Side-chain replacements in a nanobody against a toxin

The target is a toxin, possibly a single domain of it: MVVNGWTLFAHPLLLDQLGRATAAVEKAKAADPEGYRGTAQAKLLAMLVTLIFETIPADPTRPDYRQGGTLGSARKHWFRAKFGNGRFRLFFRYDSRSKVIIFAWVNDQSTLRTYGAKTDAYRVFKGMLDAGNPPDDWQTLLAAASDRAATERLDQAKPLDHPPSGAE

The starting nanobody, numbered sequentially like the target: DVQLQESGGGLVQAGGSLRLSCAASGSDLKNIVVGWWRQAPGKEREFVARIINDYVIRLADSVKGRFTISIDSAENTLALQMNRLKPEDTAVYYCFAKTDSDYWGQGTQVTVSS

Co-folded model of the target and the binder:
């Protein structure tokens, strides 16, 4: 998937989250085809998809994506985009030389329920990196995200918000 | 520590073809970013093509339809097939690999005469 010259990949962790979020929205659509777009899960999925396929690829180097040293001083190569009134963060890395973006994880509503209101997204993600999933290492992260099955899953997550011409 | 060695450069007439090769040691070329940059005299090094995981290809607009990039996994080599060459393709061509670090070859000269 190429957007604005950037090649997009997603780690299986995020692909699983996208799959569950999409399934939840499809269920809501089946139950209320006229009203499902007003649901919280449909709005959050739309924001997340817009970040992945439009906003971040427009310029992943924006200073407002920097988290600084919040994940630890050795992890400034991780970036995040805030959304949903600042409640959610989509974590990603990029490499400007190769024009690659790798999306890794989002603290979704399931994450908030699992860890409670006292847990912030940075603590959870730092713990995941400490445990090695997602890997902090660029080569290992890229290998998982660039697998053919993973790239096909990400391509299928892009919504068709234009007539299906095959151009997208 | 990855080592890269380019070959296949030379002098060619406009409209001709060349095939560049880059032999790699110290890492398997699969599952990393590998590619070609070039530098013309007095210009900055510019992107030509790269390939990820043997199939995710990006080409510079100026070479689309003329250049093809591929990996030979058995030989652990990166190739650039350059067709319909133009004088503006004249440059030193560098093999590039990215793991956690960036690695460059020594370069191979391509000269396209009009």
């Amino acid at each position: 998937m190429v957007v604005n010259g950037w090649t997009l990949f997603a780690h299986p962790l995020l692909l699983d989250q996208l799959g569950r979020a999409t399934a939840a929205v499809e269920k809501a659509k089946a139950a209320d085809p006229e009203g499902y777009r007003g649901t919280a899960q449909a709005k959050l999925l739309a924001m997340l998809v817009t970040l992945i396929f439009e906003t971040i690829p427009a310029d992943p180097t924006r200073p407002d994506y920097r988290q600084g040293g919040t994940l630890g001083s050795a992890r400034k190569h991780w970036f995040r985009a805030k959304f949903g009134n600042g409640r959610f963060r989509l974590f990603f890395r990029y490499d400007s030389r190769s024009k690659v973006i790798i999306f890794a994880w989002v603290n979704d509503q399931s994450t908030l329920r699992t860890y409670g209101a006292k847990t912030d997204a940075y603590r959870v993600f730092k713990g995941m990196l400490d445990a090695g999933n997602p890997p902090d290492d660029w080569q290992t992260l890229l290998a998982a995200a660039s697998d053919r099955a993973a790239t096909e899953r990400l391509d299928q997550a892009k919504p068709l918000d234009h007539p299906p011409s095959g151009a997208e | 520590d990855v080592q890269l060695q380019e070959s296949g450069g030379g002098l060619v007439q406009a409209g001709g073809s060349l095939r560049l090769s880059c032999a790699a040691s110290g890492s398997d070329l699969k599952n990393i970013v590998v590619g070609w940059w070039r530098q013309a005299p007095g210009k900055e090094r510019e992107f030509v093509a790269r390939i990820i995981n043997d199939y995710v290809i990006r080409l510079a607009d100026s070479v689309k339809g003329r250049f093809t990039i591929s990996i030979d996994s058995a030989e652990n080599t990166l190739a650039l097939q350059m067709n319909r060459l133009k004088p503006e393709d004249t440059a030193v061509y560098y093999c590039f690999a990215k793991t956690d670090s960036d690695y460059w070859g020594q370069g191979t000269q391509v000269t396209v005469s009009s």

All structures and effects on binding here come from computed models of the complex, not from measurements.

1. What happens with glycine in place of the binder's Asn53 and arginine in place of its Ser101? In CDR2, Asn53 hydrogen-bonds to the backbone of target Ser146; Ser101, in CDR3, has no steady partner. Result: The candidate ranks far lower than the starting design, which remains the reference, the best design so far and the basis for the next candidate. No reliable pose emerges, perhaps because glycine loses that bond and loosens the loop.

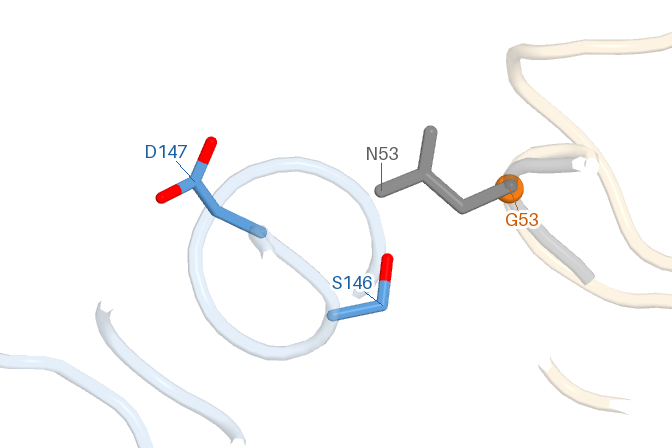
Glycine in place of Asn53 near target Ser146 and Asp147, with the old side chain gray, the new residue orange and the target blue. These views use one predicted model apiece and draw its polar contacts as dashes; a bond that most other predictions lack is treated as absent in the text.

2. How does phenylalanine fare in place of both Ile32 and Ile52? Ile32, in CDR1, touches target Gln139, while Ile52, in CDR2, rests against target Phe9 and Leu142. Result: Predicted affinity decreases sharply. The nanobody's placement becomes uncertain; the rings may be too bulky for these sites.

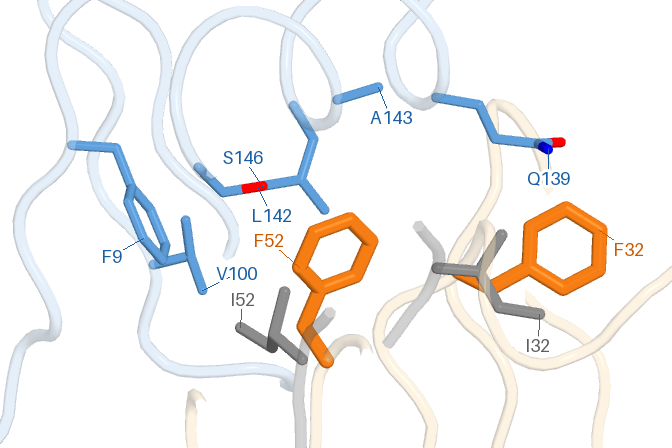
Phenylalanines in place of Ile32 and Ile52, with target Phe9, Gln139 and Leu142.

3. What if phenylalanine in place of Ile32 comes with proline in place of Arg50? Ile32 meets target Gln139, and CDR2's Arg50 hydrogen-bonds to target Thr7 and the Ser98 backbone. Result: The pair is predicted to be very harmful, leaving no dependable pose. Proline cannot supply those bonds and may distort the strand.

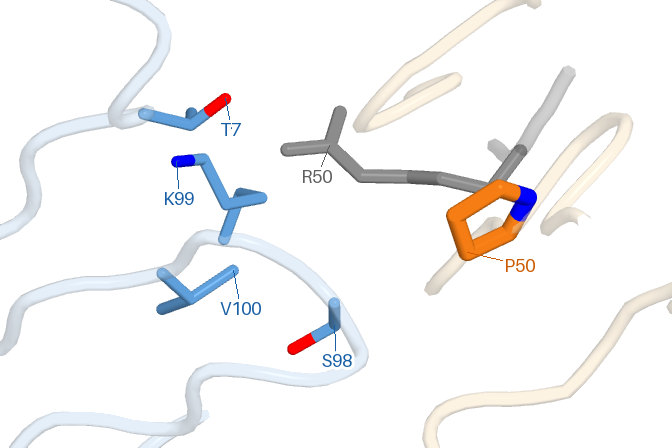
Proline in place of Arg50, with target Thr7 and Ser98.

4. What about aspartate in place of Tyr55 and alanine in place of Thr99? CDR2's Tyr55 lies against target Arg148 and hydrogen-bonds to target Thr151 and the Ser146 and Arg148 backbones. CDR3's Thr99 touches target Gln139. Result: This scores far below the reference, without a settled pose. Aspartate complements Arg148 in charge but may be too short to span these partners.

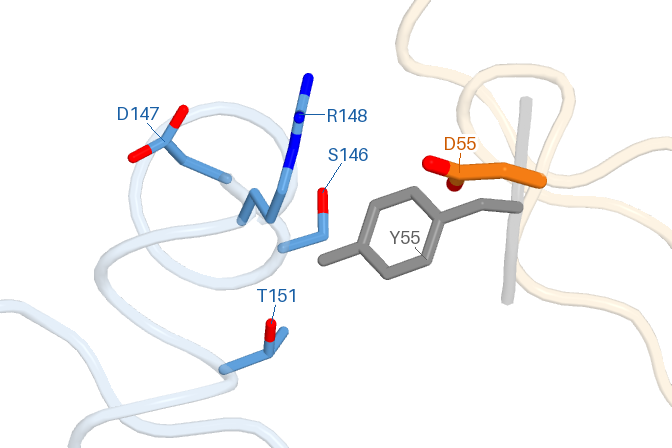
Aspartate in place of Tyr55, with target Ser146, Arg148 and Thr151.

5. What follows from lysine in place of Ile32, beside target Gln139, and tryptophan in place of Tyr55, which bonds to target Ser146, Arg148 and Thr151? Result: Together they are expected to hurt badly. The modelled complex is unreliable, possibly because tryptophan lacks tyrosine's hydroxyl or because position 32 tolerates charge poorly.

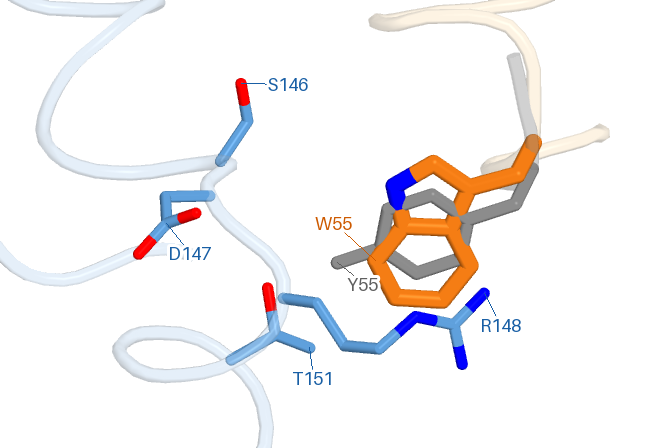
Tryptophan in place of Tyr55, with target Ser146, Arg148 and Thr151.

6. How does arginine do in place of both Asn53, which bonds to target Ser146, and Ser101, which lacks a steady contact? Result: The candidate ranks far lower and cannot be placed with confidence. Position 53 may need a small polar side chain, but Arg101, shared with candidate 1, could equally be responsible.

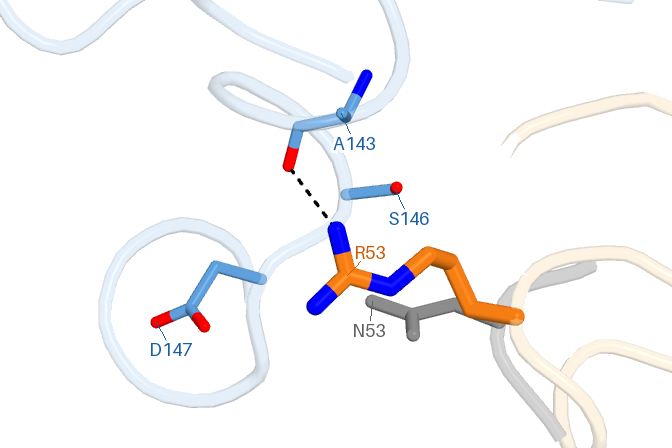
Arginine in place of Asn53, with target Ala143, Ser146 and Asp147.

7. What comes of threonine in place of Arg58 and leucine in place of Lys98? CDR2's Arg58 bonds to the backbone of target Gly5 and lies against the similarly charged target Lys99. CDR3's Lys98 forms a salt bridge with target Asp95 and touches target Trp138. Result: Predicted affinity decreases steeply, and no trustworthy pose remains. Removing the positive charge opposite Asp95 is one plausible cause.

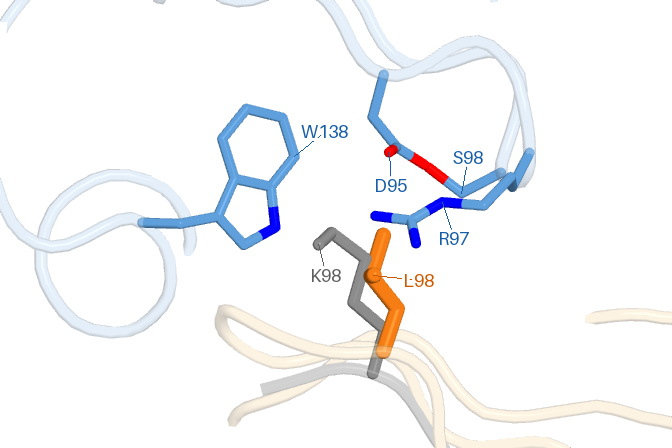
Leucine in place of Lys98, with target Asp95 and Trp138.

8. What about arginine in place of Tyr55 and leucine in place of Arg58? Tyr55 bonds to target Ser146, Arg148 and Thr151; Arg58 meets target Gly5 and Lys99. Result: The candidate scores above the reference and takes over that role. Arg55 keeps the Ser146 backbone bond and lies along Arg148 despite their like charges, while Leu58 touches target Val2 and Lys99. Relief of repulsion near Lys99 may outweigh the losses, which include binder Lys98's salt bridge and binder Asn53's backbone bond.

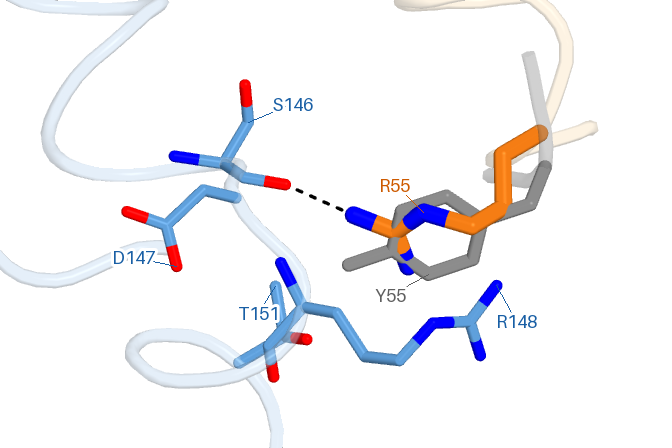
Arginine in place of Tyr55, with target Ser146, Arg148 and Thr151.

9. What happens with proline in place of Ile32 and asparagine in place of Phe96? Ile32 now only grazes target Gln139, and CDR3's Phe96 rests against target Arg97 and Ser98. Result: The pair is predicted to be strongly harmful, with no clear binding arrangement. Asparagine gives up a broad contact surface, and proline may bend CDR1.

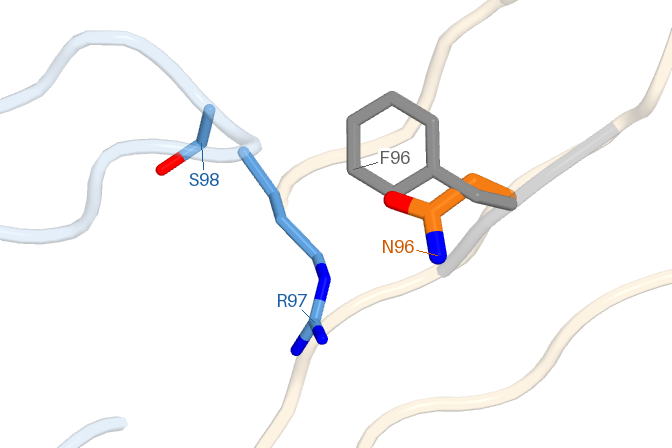
Asparagine in place of Phe96, overlaid on the reference pose, with target Arg97 and Ser98.

10. How about asparagine in place of Ser27 and tryptophan in place of Phe96? CDR1's Ser27 has no steady contact; Phe96 touches target Arg97 and Ser98. Result: Predicted affinity increases, and both replacements join the reference. Asn27 hydrogen-bonds to target Gln139, and Trp96 keeps both neighbors, perhaps giving Arg97 a broader aromatic face. Binder Asn53 regains its bond, and binder Arg55 gains one to target Thr151.

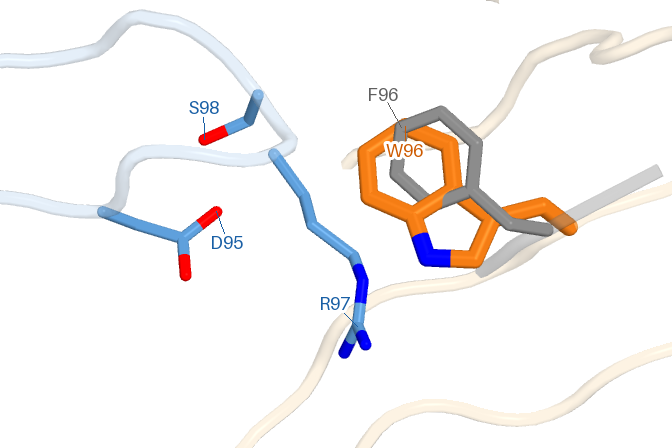
Tryptophan in place of Phe96, with target Asp95, Arg97 and Ser98.

11. What follows from alanine in place of Lys98 and lysine in place of Asp100? Lys98 touches target Asp95. CDR3's Asp100 bonds to the backbone of target Trp138, close to the like charge of target Asp137. Result: This ranks far lower. Both new residues merely brush target Arg97 and Gln139, and binder Asn27 loses its bond. The lost contacts apparently outweigh any relief of repulsion.

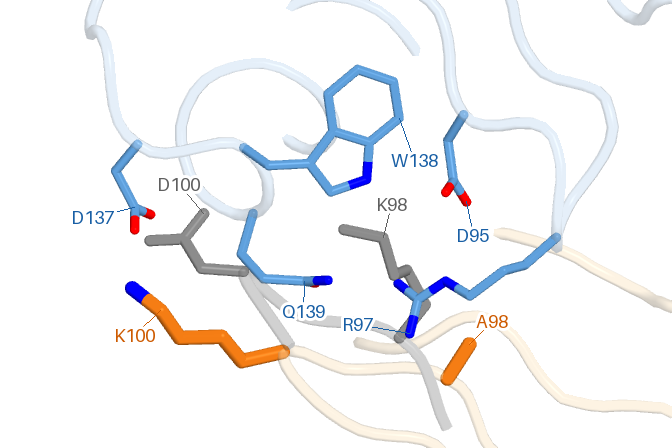
Alanine in place of Lys98 and lysine in place of Asp100, with target Asp95, Asp137 and Trp138.

12. What if tyrosine returns in place of Arg55 and phenylalanine in place of Trp96? Arg55 contacts target Ser146, Arg148 and Thr151; Trp96 contacts target Arg97 and Ser98. Result: The reversal is expected to hurt greatly. Tyr55 lacks the Thr151 bond and Phe96 the Ser98 contact, and either loss could contribute.

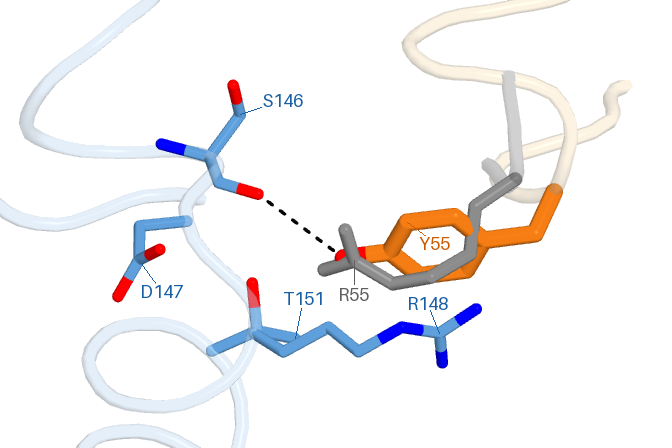
Tyrosine in place of Arg55, with target Ser146, Arg148 and Thr151.

13. How do asparagine in place of Arg50 and tyrosine in place of Asp102 fare? Arg50 bonds to target Thr7 and Ser98, and CDR3's Asp102 forms a salt bridge with target Arg97. Result: The candidate scores below the reference. Asn50 keeps only the Ser98 bond, while Tyr102 touches Arg97 and bonds to target Asp95. That probably fails to repay the lost salt bridge and Thr7 bond.

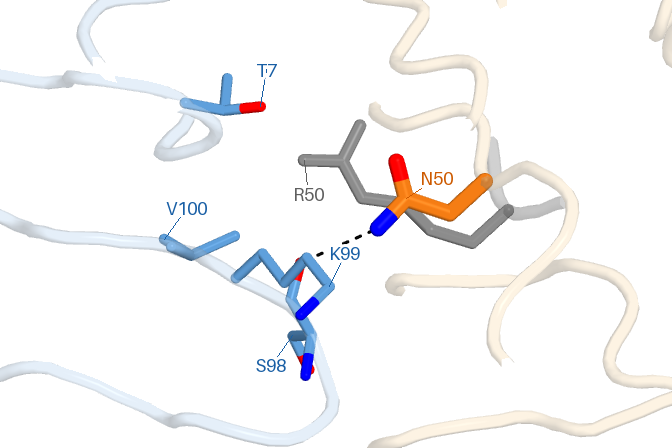
Asparagine in place of Arg50, with target Thr7 and Ser98.

14. What about glycine in place of Ile52 and leucine in place of Thr99? Ile52 sits against target Phe9 and Leu142; Thr99 skims target Trp138 and Gln139. Result: Predicted affinity decreases greatly, and the pose is uncertain. Glycine presumably leaves the hydrophobic patch uncovered.

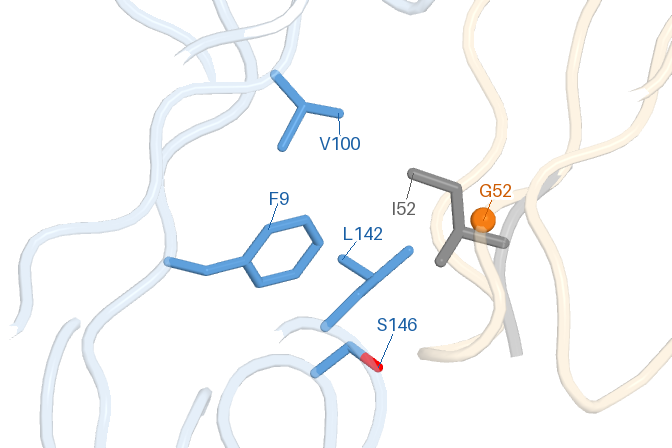
Glycine in place of Ile52, overlaid on the reference pose, with target Phe9 and Leu142.

15. What comes of asparagine in place of Asp28 and phenylalanine in place of Asn31, both in CDR1? Asp28 has no steady partner, and Asn31 only grazes target Gln139. Result: The pair is predicted to be helpful and enters the reference. Neither residue gains a contact, so direct interactions do not explain this. The loop may settle differently: the backbones of binder Lys30 and Ile32 now bond to Gln139, Asn27 no longer does, and Ile32 reaches target Leu142.

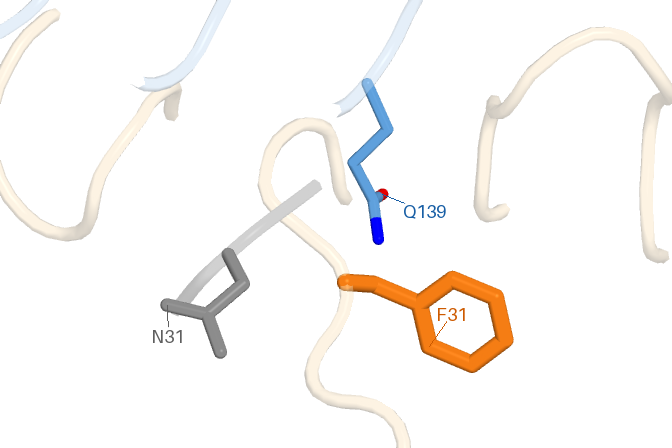
Phenylalanine in place of Asn31, with target Gln139.

16. What happens with valine in place of Arg55 and aspartate in place of Thr99? Arg55 spans target Ser146, Arg148 and Thr151; Thr99 lightly touches target Trp138 and Gln139. Result: This scores far below the reference. Val55 makes no steady contact, probably for lack of reach, and Asp99 stays peripheral. Binder Asp100 also loses its Trp138 bond and a salt bridge with target Arg93.

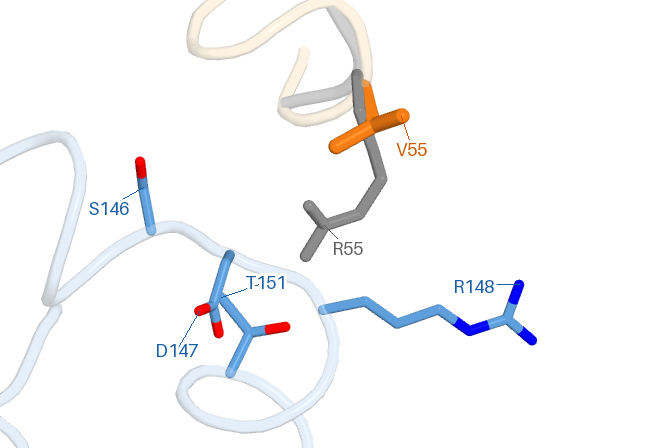
Valine in place of Arg55, with target Ser146, Arg148 and Thr151.

17. How about asparagine in place of Arg55, which bonds to target Ser146 and Thr151, and glutamate in place of Asp102, which pairs with target Arg97? Result: The candidate ranks far lower. Asn55 bonds to target Ser146 and Arg148 but misses Thr151. Glu102 keeps the salt bridge, yet binder Asp100 loses its bond to target Trp138. These modest changes only partly explain so large a drop.

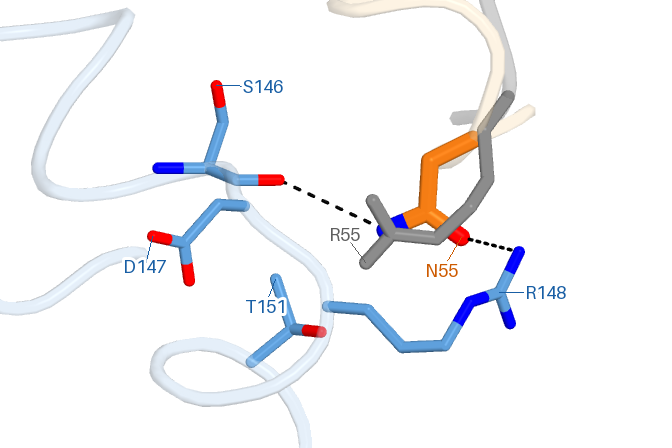
Asparagine in place of Arg55, with target Ser146, Arg148 and Thr151.

The best design is candidate 15, which carries Asn27, Asn28, Phe31, Arg55, Leu58 and Trp96. It ranks far higher than the start, and its interface is predicted with confidence.

Its sequence: DVQLQESGGGLVQAGGSLRLSCAASGNNLKFIVVGWWRQAPGKEREFVARIINDRVILLADSVKGRFTISIDSAENTLALQMNRLKPEDTAVYYCWAKTDSDYWGQGTQVTVSS

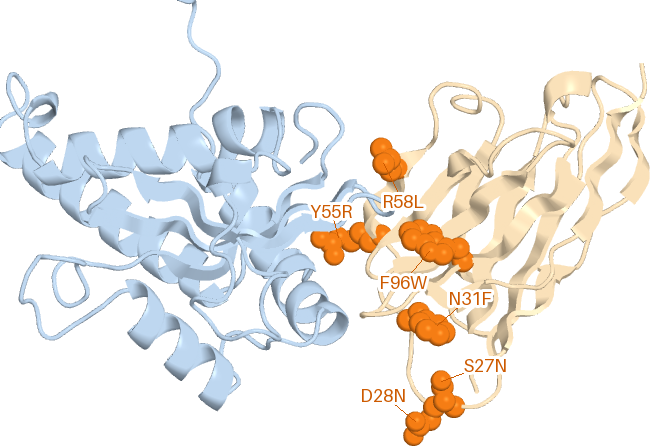
The final complex, with the target pale blue, the binder pale orange and side chains that differ from the start as orange spheres.

What does this target want from a binder? Every candidate pairs two replacements, so preferences at single positions are inferences. In CDR2, the predictions favor arginine at 50 to reach target Thr7 and Ser98, a medium-sized hydrophobic residue at 52 against target Phe9 and Leu142, and asparagine at 53 for target Ser146. They also favor a long hydrogen-bond donor, arginine, at 55 and uncharged leucine at 58 beside target Lys99.

In CDR3, they favor tryptophan at 96 and aspartate at 102 around target Arg97, lysine at 98 opposite target Asp95, and aspartate at 100 for target Arg93 and Trp138. In CDR1, they favor keeping Ile32 and presenting the backbone to target Gln139. They argue against glycine or proline at the contact positions tested, phenylalanine at 32 or 52, short side chains or tryptophan at 55, and removing the CDR3 charges that complement the target.